The target is an Hsp20/alpha crystallin family protein from Actinomycetes.

Target sequence: MPAADVSETDAAYIVEIELPGVHREDVDVELDGNELVVTGEVKEKKREGLLRRRTRRVGNFEYRVTLPGDFRPDDVEASLAHGVLTIQVPKAQTTKHSKIEVSESSSK

Starting nanobody, numbered sequentially rather than by an antibody scheme: EVQLQASGGGLVQAGGSLRLSCAASRSSVVILSRGWYRQAPGKQRELVASIRGSGRTIYPDSVKGRFAISRDNAENTVYLQMNSLKPEDTAVYYCNTETFSGRDFWGQGTQVTVSS

In silico complex, binder last:
């Protein structure tokens, strides 16, 4: 299971997963109910030269996390850069107008 | 599997407008972009508009300023507003979704014909 961090802002859950050497076409992202599931494969590189030491993991990986609360699955963003897959899952806004408009305007 | 249903095509005079709709089925697969492509006879399929989860949009220069993509997440639907239509916009329009890994799901095409 790859190393990962989950953080939370006022607007979103942010999941950062370490996937060094993984190409985006080998990564699947699913959101099943409240569970974020990231699966894929670290493929063995073709190399020029003689392999003298091998310590990198290859093969299939899976990361699962249950996100608290409600969220908007259609607004998910993901990117893979510098060996880190970053997934942004926006929170649902069940009281959007009250939170944005009323608390700032009314309480003054 | 994501099923897509496109509608809204038709015949319109040059300078006119059309609005295309593309409804999508529920899926556990995370969709990172939704968009529209078109293919005119004898030409390759080309991107017309895409929209990401952030709301960021992409348009080629040929339609920029004339076409606008939007979405309604409650109806799981994206729209393409096509304004100032030209005969060169005549094509079959296809809606599309793309996963992070680059898998594509396509709707049936809808014909748009722009007469002079």
């Amino acid at each position: 299971m790859p190393a990962a961090d989950v953080s939370e802002t006022d607007a979103a859950y942010i999941v950062e997963i370490e996937l060094p050497g993984v190409h985006r076409e080998d990564v699947d992202v699913e959101l099943d109910g409240n569970e974020l599931v990231v699966t894929g494969e670290v493929k063995e590189k073709k190399r020029e030269g003689l392999l003298r030491r091998r310590t990198r993991r290859v093969g299939n990986f899976e990361y699962r996390v249950t996100l608290p609360g409600d969220f908007r699955p259609d607004d998910v963003e993901a990117s893979l850069a510098h060996g880190v897959l970053t997934i942004q899952v926006p929170k649902a806004q069940t009281t959007k107008h009250s939170k944005i408009e009323v608390s700032e305007s009314s309480s003054k | 599997e994501v099923q897509l249903q496109a509608s809204g095509g038709g015949l319109v005079q040059a300078g006119g407008s059309l609005r295309l709709s593309c409804a999508a089925s529920r899926s556990s697969v995370v969709i990172l972009s939704r968009g529209w492509y078109r293919q005119a006879p004898g030409k390759q399929r080309e991107l017309v508009a895409s929209i990401r989860g952030s709301g960021r949009t992409i348009y080629p220069d040929s339609v920029k300023g004339r076409f606008a993509i939007s979405r309604d997440n409650a109806e799981n639907t994206v729209y393409l507003q096509m304004n100032s239509l030209k005969p060169e916009d005549t094509a079959v329009y296809y809606c599309n979704t793309e996963t992070f890994s680059g898998r594509d799901f396509w709707g049936q095409g809808t014909q748009v014909t722009v007469s002079s």

All the structures and binding effects here come from computation, not measurement.

Here's what V30N+G53E does to this binder in the first trial: predicted affinity falls sharply, and no reliable binding pose emerges. Binder V30, in CDR1, pairs its backbone with target V29 and packs against target V29, E30, L31 and V76, a largely nonpolar patch that should suit asparagine poorly. Binder G53, in CDR2, just grazes target D74 through E77, where glutamate would face like charges. Either replacement could be responsible.

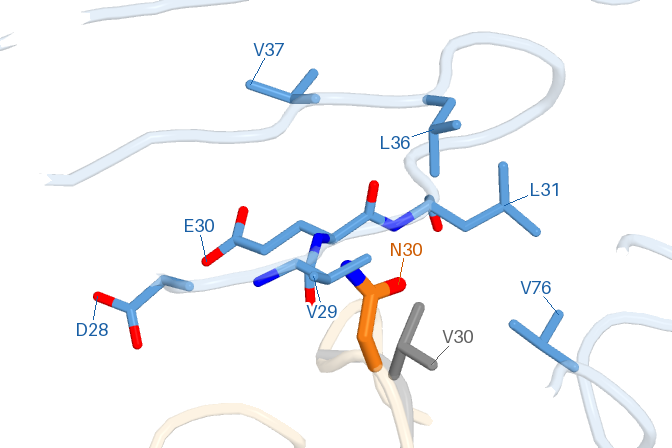
V30N laid onto the earlier design's pose, with the old side chain gray, the new one orange and target residues, including V29, L31 and V76, blue. Dashes in these pictures mark polar contacts in a single prediction; some don't hold up in repeat predictions, and the text doesn't count them.

With G53Y+S101H, the binder is predicted to bind much less tightly than the incumbent, still the starting design, and cannot be placed with any certainty. Binder S101, in CDR3, rests against target E25. Both replacements put rings where small residues sat, so crowding is plausible, though the trial doesn't tell us at which site.

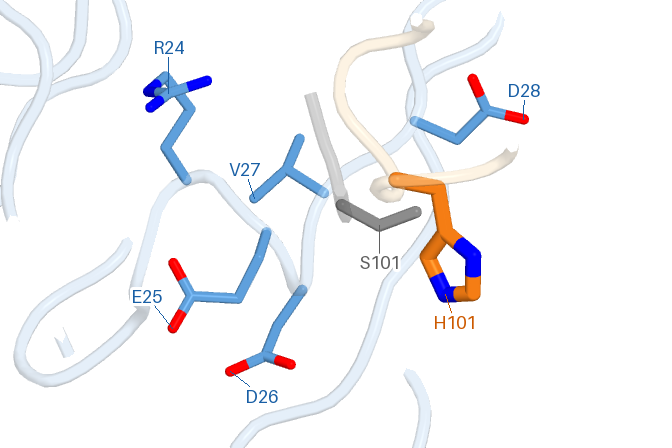
S101H beside target residues R24 through D28.

V30T+R103A leaves the predicted hold on the target far looser than the incumbent's, again without a dependable pose. Threonine has nearly the shape of valine but brings a hydroxyl into the nonpolar contact at binder position 30. Alanine cannot make the salt bridge that R103, in CDR3, forms with target D28. The two possible costs can't be separated.

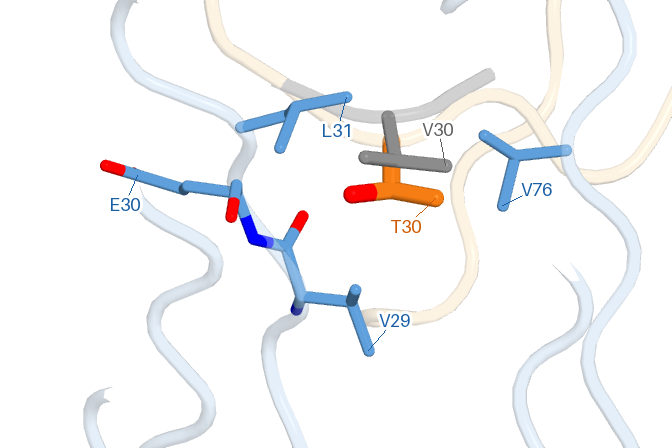
V30T laid onto the earlier design's pose, near target V29, E30, L31 and V76.

Here's what G53N does: it raises predicted affinity, and this design becomes the incumbent. Where glycine hardly reached the target, asparagine hydrogen-bonds to the backbone of target D74 and V76 and packs against D75. A compact, neutral amide probably works because it can engage this acidic loop without adding negative charge or much bulk.

Nearby contacts shift too. Binder R26 gains a salt bridge to target D74, while binder R52 comes close to the like-charged target R24. Binder S54 loses a hydrogen bond to target E77, and binder N73 stops packing against target D74.

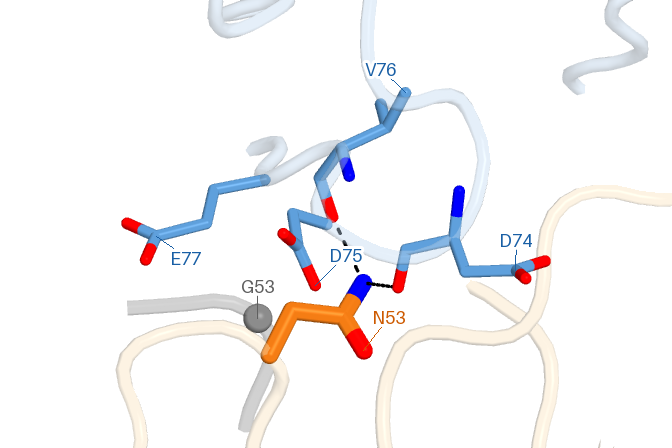
G53N with target D74, D75, V76 and E77.

With S101R, the binder appears in the prediction to bind less tightly than the incumbent. Locally it looks attractive: arginine keeps the packing on target E25, hydrogen-bonds to that residue's backbone and forms a salt bridge with target D28. But binder R26 loses its bridge to target D74, even as the R52 charge clash eases. Accommodating the long side chain may disturb the fit elsewhere by more than its new contacts are worth.

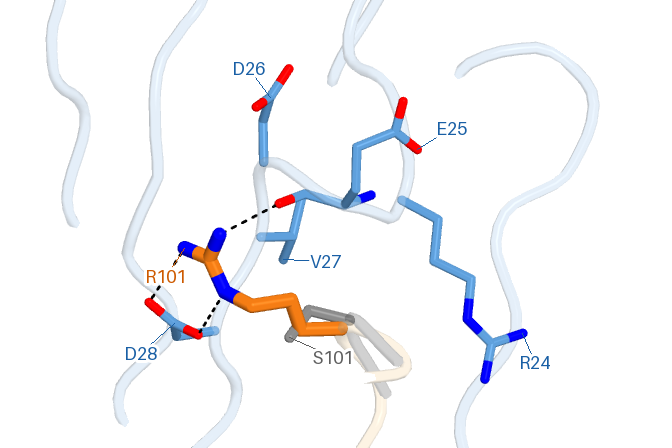
S101R among target residues R24 through D28.

F100E leaves the modelled hold much looser, with no trustworthy pose. Binder F100, in CDR3, hydrogen-bonds through its backbone to target R24 and lays its ring against target R24, V27, V29, A78, S79 and L85. Glutamate would give up that broad, mostly hydrophobic contact and put a charge where it is hard to hydrate, which likely explains the loss.

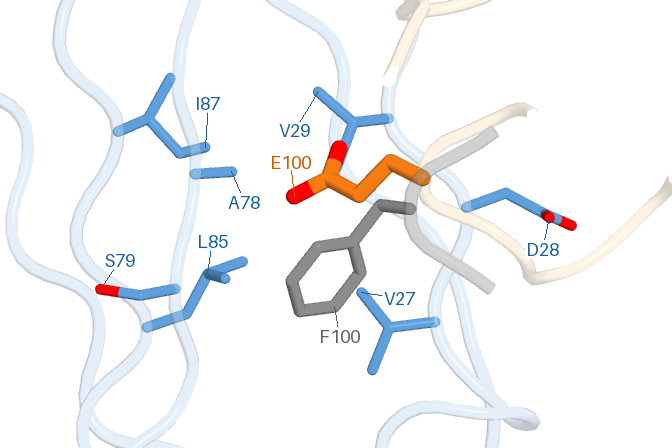
F100E laid onto the earlier design's pose, near target V27, V29, A78, S79 and L85.

Here's what R34Y does: it lowers predicted affinity drastically and leaves the pose uncertain. Binder R34, in CDR1, only brushes target D74 in the incumbent, so direct contacts don't explain a drop this large. Its positive charge may matter near the acidic loop, or it may support the binder's own loop structure.

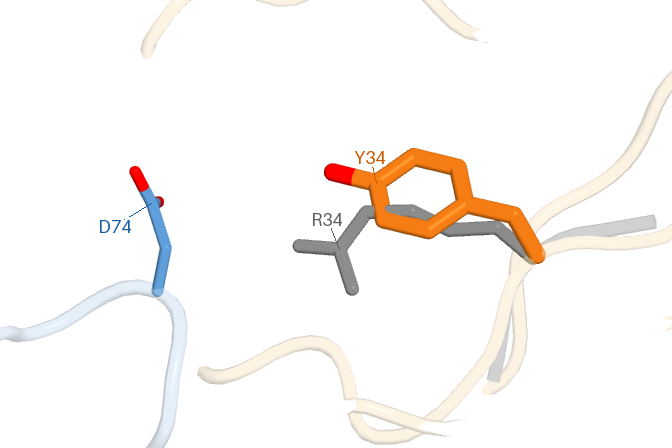
R34Y and target D74.

With S28A+S101P, the binder is expected to bind far less tightly, and no convincing complex forms in the model. Binder S28, in CDR1, hydrogen-bonds to target E30, pairs its backbone with L31 and touches D32. Alanine removes its hydroxyl, while proline at binder position 101 removes a backbone NH and constrains the loop right next to F100. Either could upset the fit.

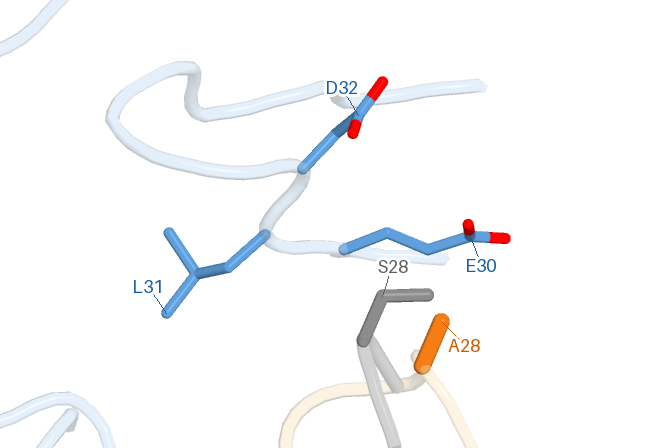
S28A alongside target E30, L31 and D32.

R34Y+F100L leaves the computed hold far looser than the incumbent's, with the binder's placement unresolved. Leucine offers less surface than phenylalanine to the patch around target V27, A78 and L85. However, R34Y alone already gives a similar result, so this trial says little about leucine.

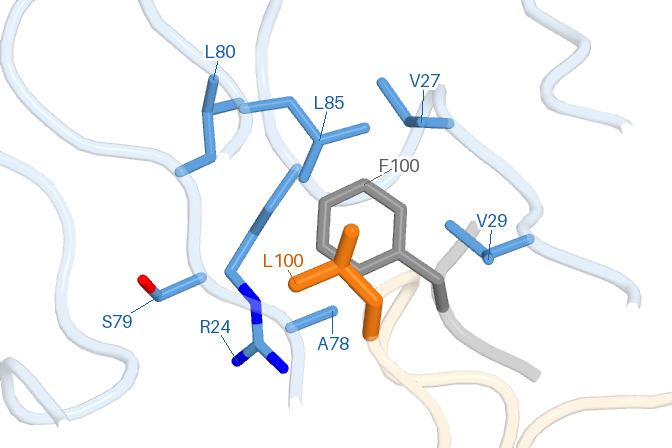
F100L with target R24, V27, V29, A78, S79, L80 and L85.

Here's what S101G does: it lowers predicted affinity. Glycine trades serine's packing on target E25 for a backbone hydrogen bond with target V27, and binder R52 moves away from target R24. The lost packing or a floppier CDR3 may outweigh those benefits. Serine now ranks above both a larger and a smaller residue here.

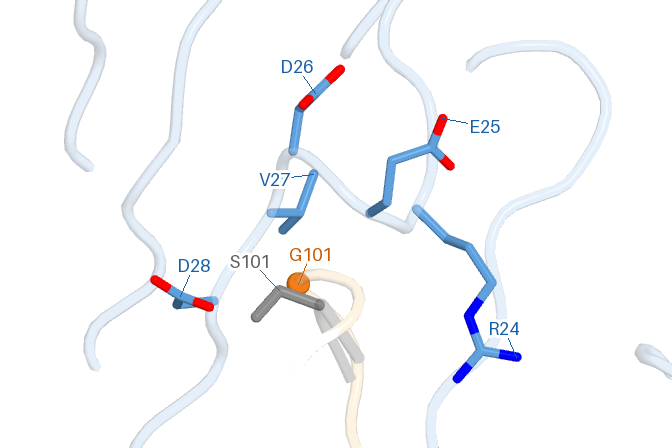
S101G next to target residues R24 through D28.

With S28K+V29I, the binder is predicted to bind more tightly, and it takes over as the incumbent. Binder K28 gives up serine's hydrogen bond to target E30 but keeps the backbone pairing with L31, packs along E30 and D32, and forms a salt bridge with D32. Binder I29, like the valine before it, makes only glancing contact with target V29 and E30. Binder N73 also regains its packing on target D74. Lysine beside acidic residues is the more visible explanation, but neither replacement is tested alone.

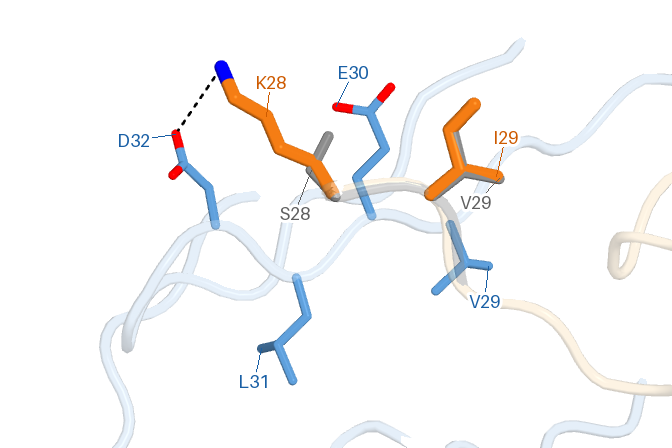
S28K+V29I with target V29, E30, L31 and D32.

R26W+S101A leaves the predicted hold much looser than that of the new incumbent. Tryptophan at binder position 26, in CDR1, packs on target P73 and D74 in place of arginine's salt bridge. Alanine still touches target E25 but lacks the hydrogen bond that S101 now makes to target D28. Binder R34, which bridges to target D74 in this incumbent, loses that link as well, and binder N73 no longer packs there. New contacts from binder N53, S54 and N73 apparently don't compensate, though the loss can't be pinned on one replacement.

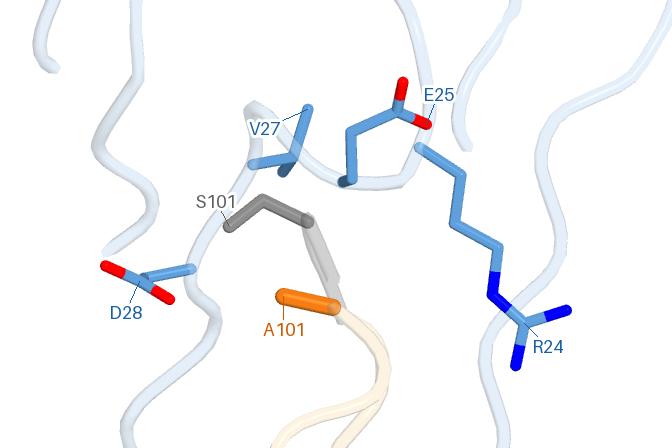
S101A near target R24, E25, V27 and D28.

Here's what V30I+D104E does: predicted affinity stays about the same, so the incumbent remains. Isoleucine preserves the backbone pairing with target V29 and the packing on target V29, E30 and V76, and it also reaches L31. Binder position 104, in CDR3, has no lasting target contact as either acid. Unless the two effects cancel, position 30 tolerates a slightly larger hydrophobic side chain.

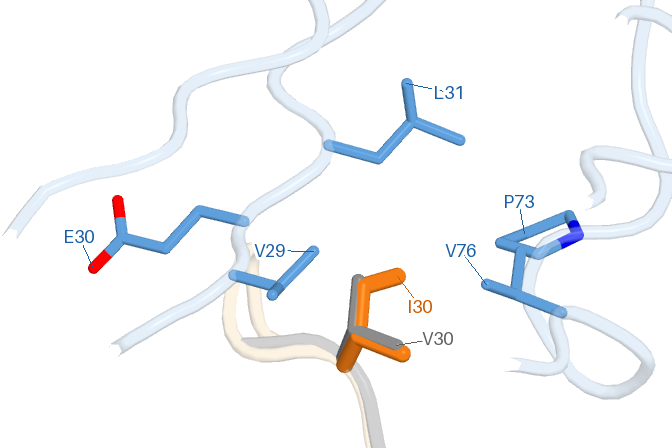
V30I against target V29, E30, L31, P73 and V76.

With R26A, the binder appears in the model to bind less tightly. Alanine makes no stable contact, so the salt bridge to target D74 disappears, and binder N73's packing on D74 goes with it. Since this replacement stands alone, it is more direct evidence that arginine helps here, probably by pairing with the acidic loop.

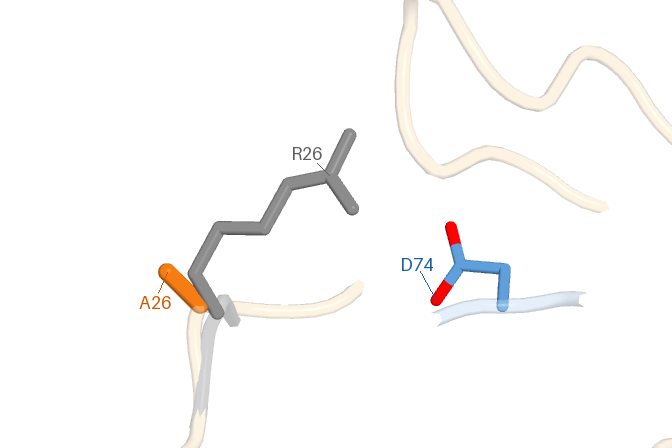
R26A and target D74.

R34L+S54I leaves the expected hold far looser, and the model finds no credible pose. Leucine cannot keep binder R34's salt bridge to target D74. Isoleucine puts a greasy side chain in CDR2 where S54 lightly touches the charged target E77. The result agrees with the earlier sensitivity of position 34, but S54I may contribute too.

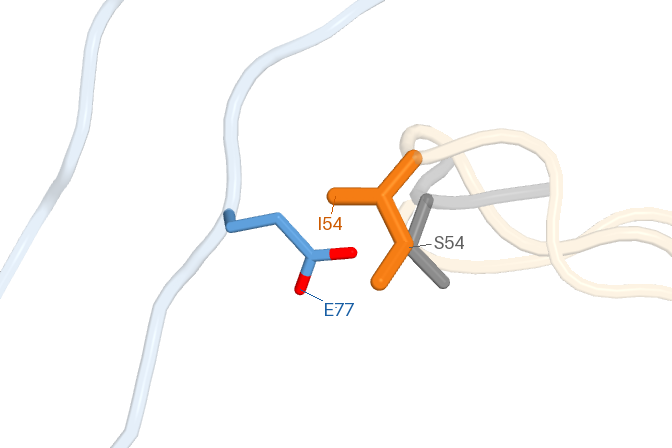
S54I beside target E77.

Here's what F100L does on its own: it lowers predicted affinity, although the binder still adopts a pose. Leucine keeps the backbone hydrogen bond to target R24 and the packing on R24, V27 and A78, but no longer reaches target V29, S79, L80 or L85. Binder L32 picks up packing on target E77 and A78, and binder S54 a backbone hydrogen bond to E77, without making up the difference. Being hydrophobic seems insufficient here; the site appears to need the ring's breadth as well.

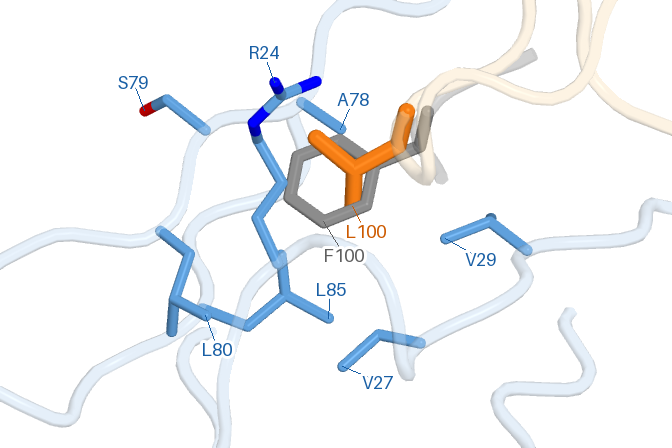
F100L among target R24, V27, V29, A78, S79, L80 and L85.

With R26G+F100A, the binder is predicted to bind much less tightly and has no well-supported pose. Glycine removes the salt bridge from binder position 26 to target D74, and alanine leaves the hydrophobic patch under position 100 mostly uncovered. Shortening either side chain alone has already cost predicted affinity, so both replacements probably contribute.

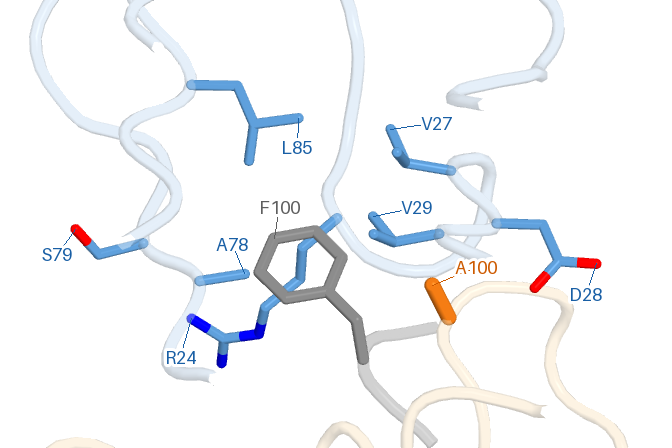
R26G+F100A shown at F100A, with target R24, V27, V29, A78, S79 and L85.

I58N+D104E leaves the predicted hold tighter, making this design the incumbent. Neither binder position 58, in CDR2, nor position 104 touches the target consistently before or after, so the contacts don't explain the gain. D104E accompanied V30I with no clear effect, which hints at I58N, perhaps acting through loop shape, but no trial isolates it.

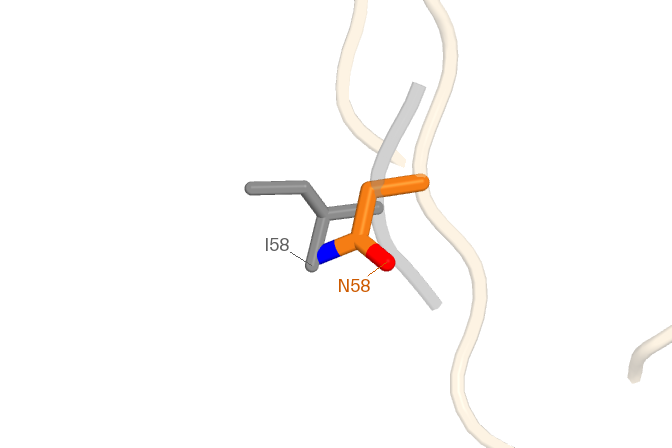
I58N, with no target residue close enough to be drawn.

That design is the best overall. It carries S28K+V29I+G53N+I58N+D104E, has a confidently modelled interface and is predicted to bind far more tightly than the start.

Final sequence: EVQLQASGGGLVQAGGSLRLSCAASRSKIVILSRGWYRQAPGKQRELVASIRNSGRTNYPDSVKGRFAISRDNAENTVYLQMNSLKPEDTAVYYCNTETFSGREFWGQGTQVTVSS

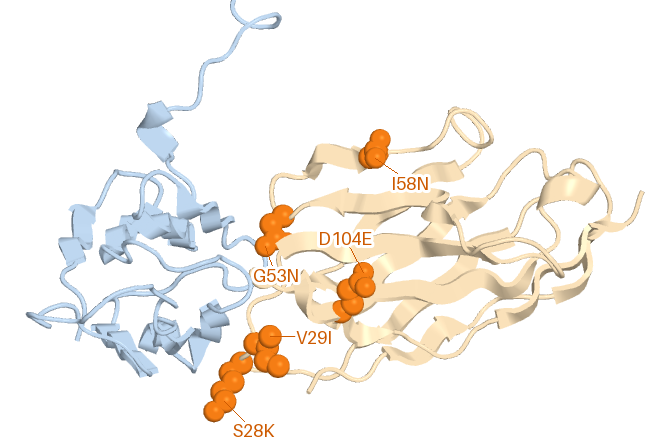
The final complex, with the target pale blue, the binder pale orange and side chains that differ from the start as orange spheres.

For this target, the predictions favor a hydrophobic anchor and backbone pairing, flanked by polar residues that complement its acidic surface. The anchor is binder F100, whose aromatic ring covers target V27, A78, L80 and L85. Binder positions 28 and 30 pair with the target strand at L31 and V29. Position 30 appears to suit valine or isoleucine, and lysine at 28 belongs to a favored pair, although its salt bridge to target D32 shows up only as packing in the final model.

At the target's D74–V76 loop, the predictions favor asparagine at binder position 53 and arginine at 34. Arginine at 26 is also worth keeping, even though its bridge isn't evident in the final model. Framework R71 and N73 of the binder contact target D74 and D75 but were never varied. By target E25 and D28, serine is the preferred residue at binder position 101, and the neighboring R103 supplies a salt bridge to D28.

The predictions argue against a smaller or charged side chain at binder position 100, against replacing the arginines near target D74, and against arginine or glycine at 101. Polar residues at 30 and acidic or bulky ones at 53 also look risky, though they appear only in combinations. An added salt bridge or hydrogen bond is not enough by itself to improve predicted binding, so check what the rest of the interface gives up for it.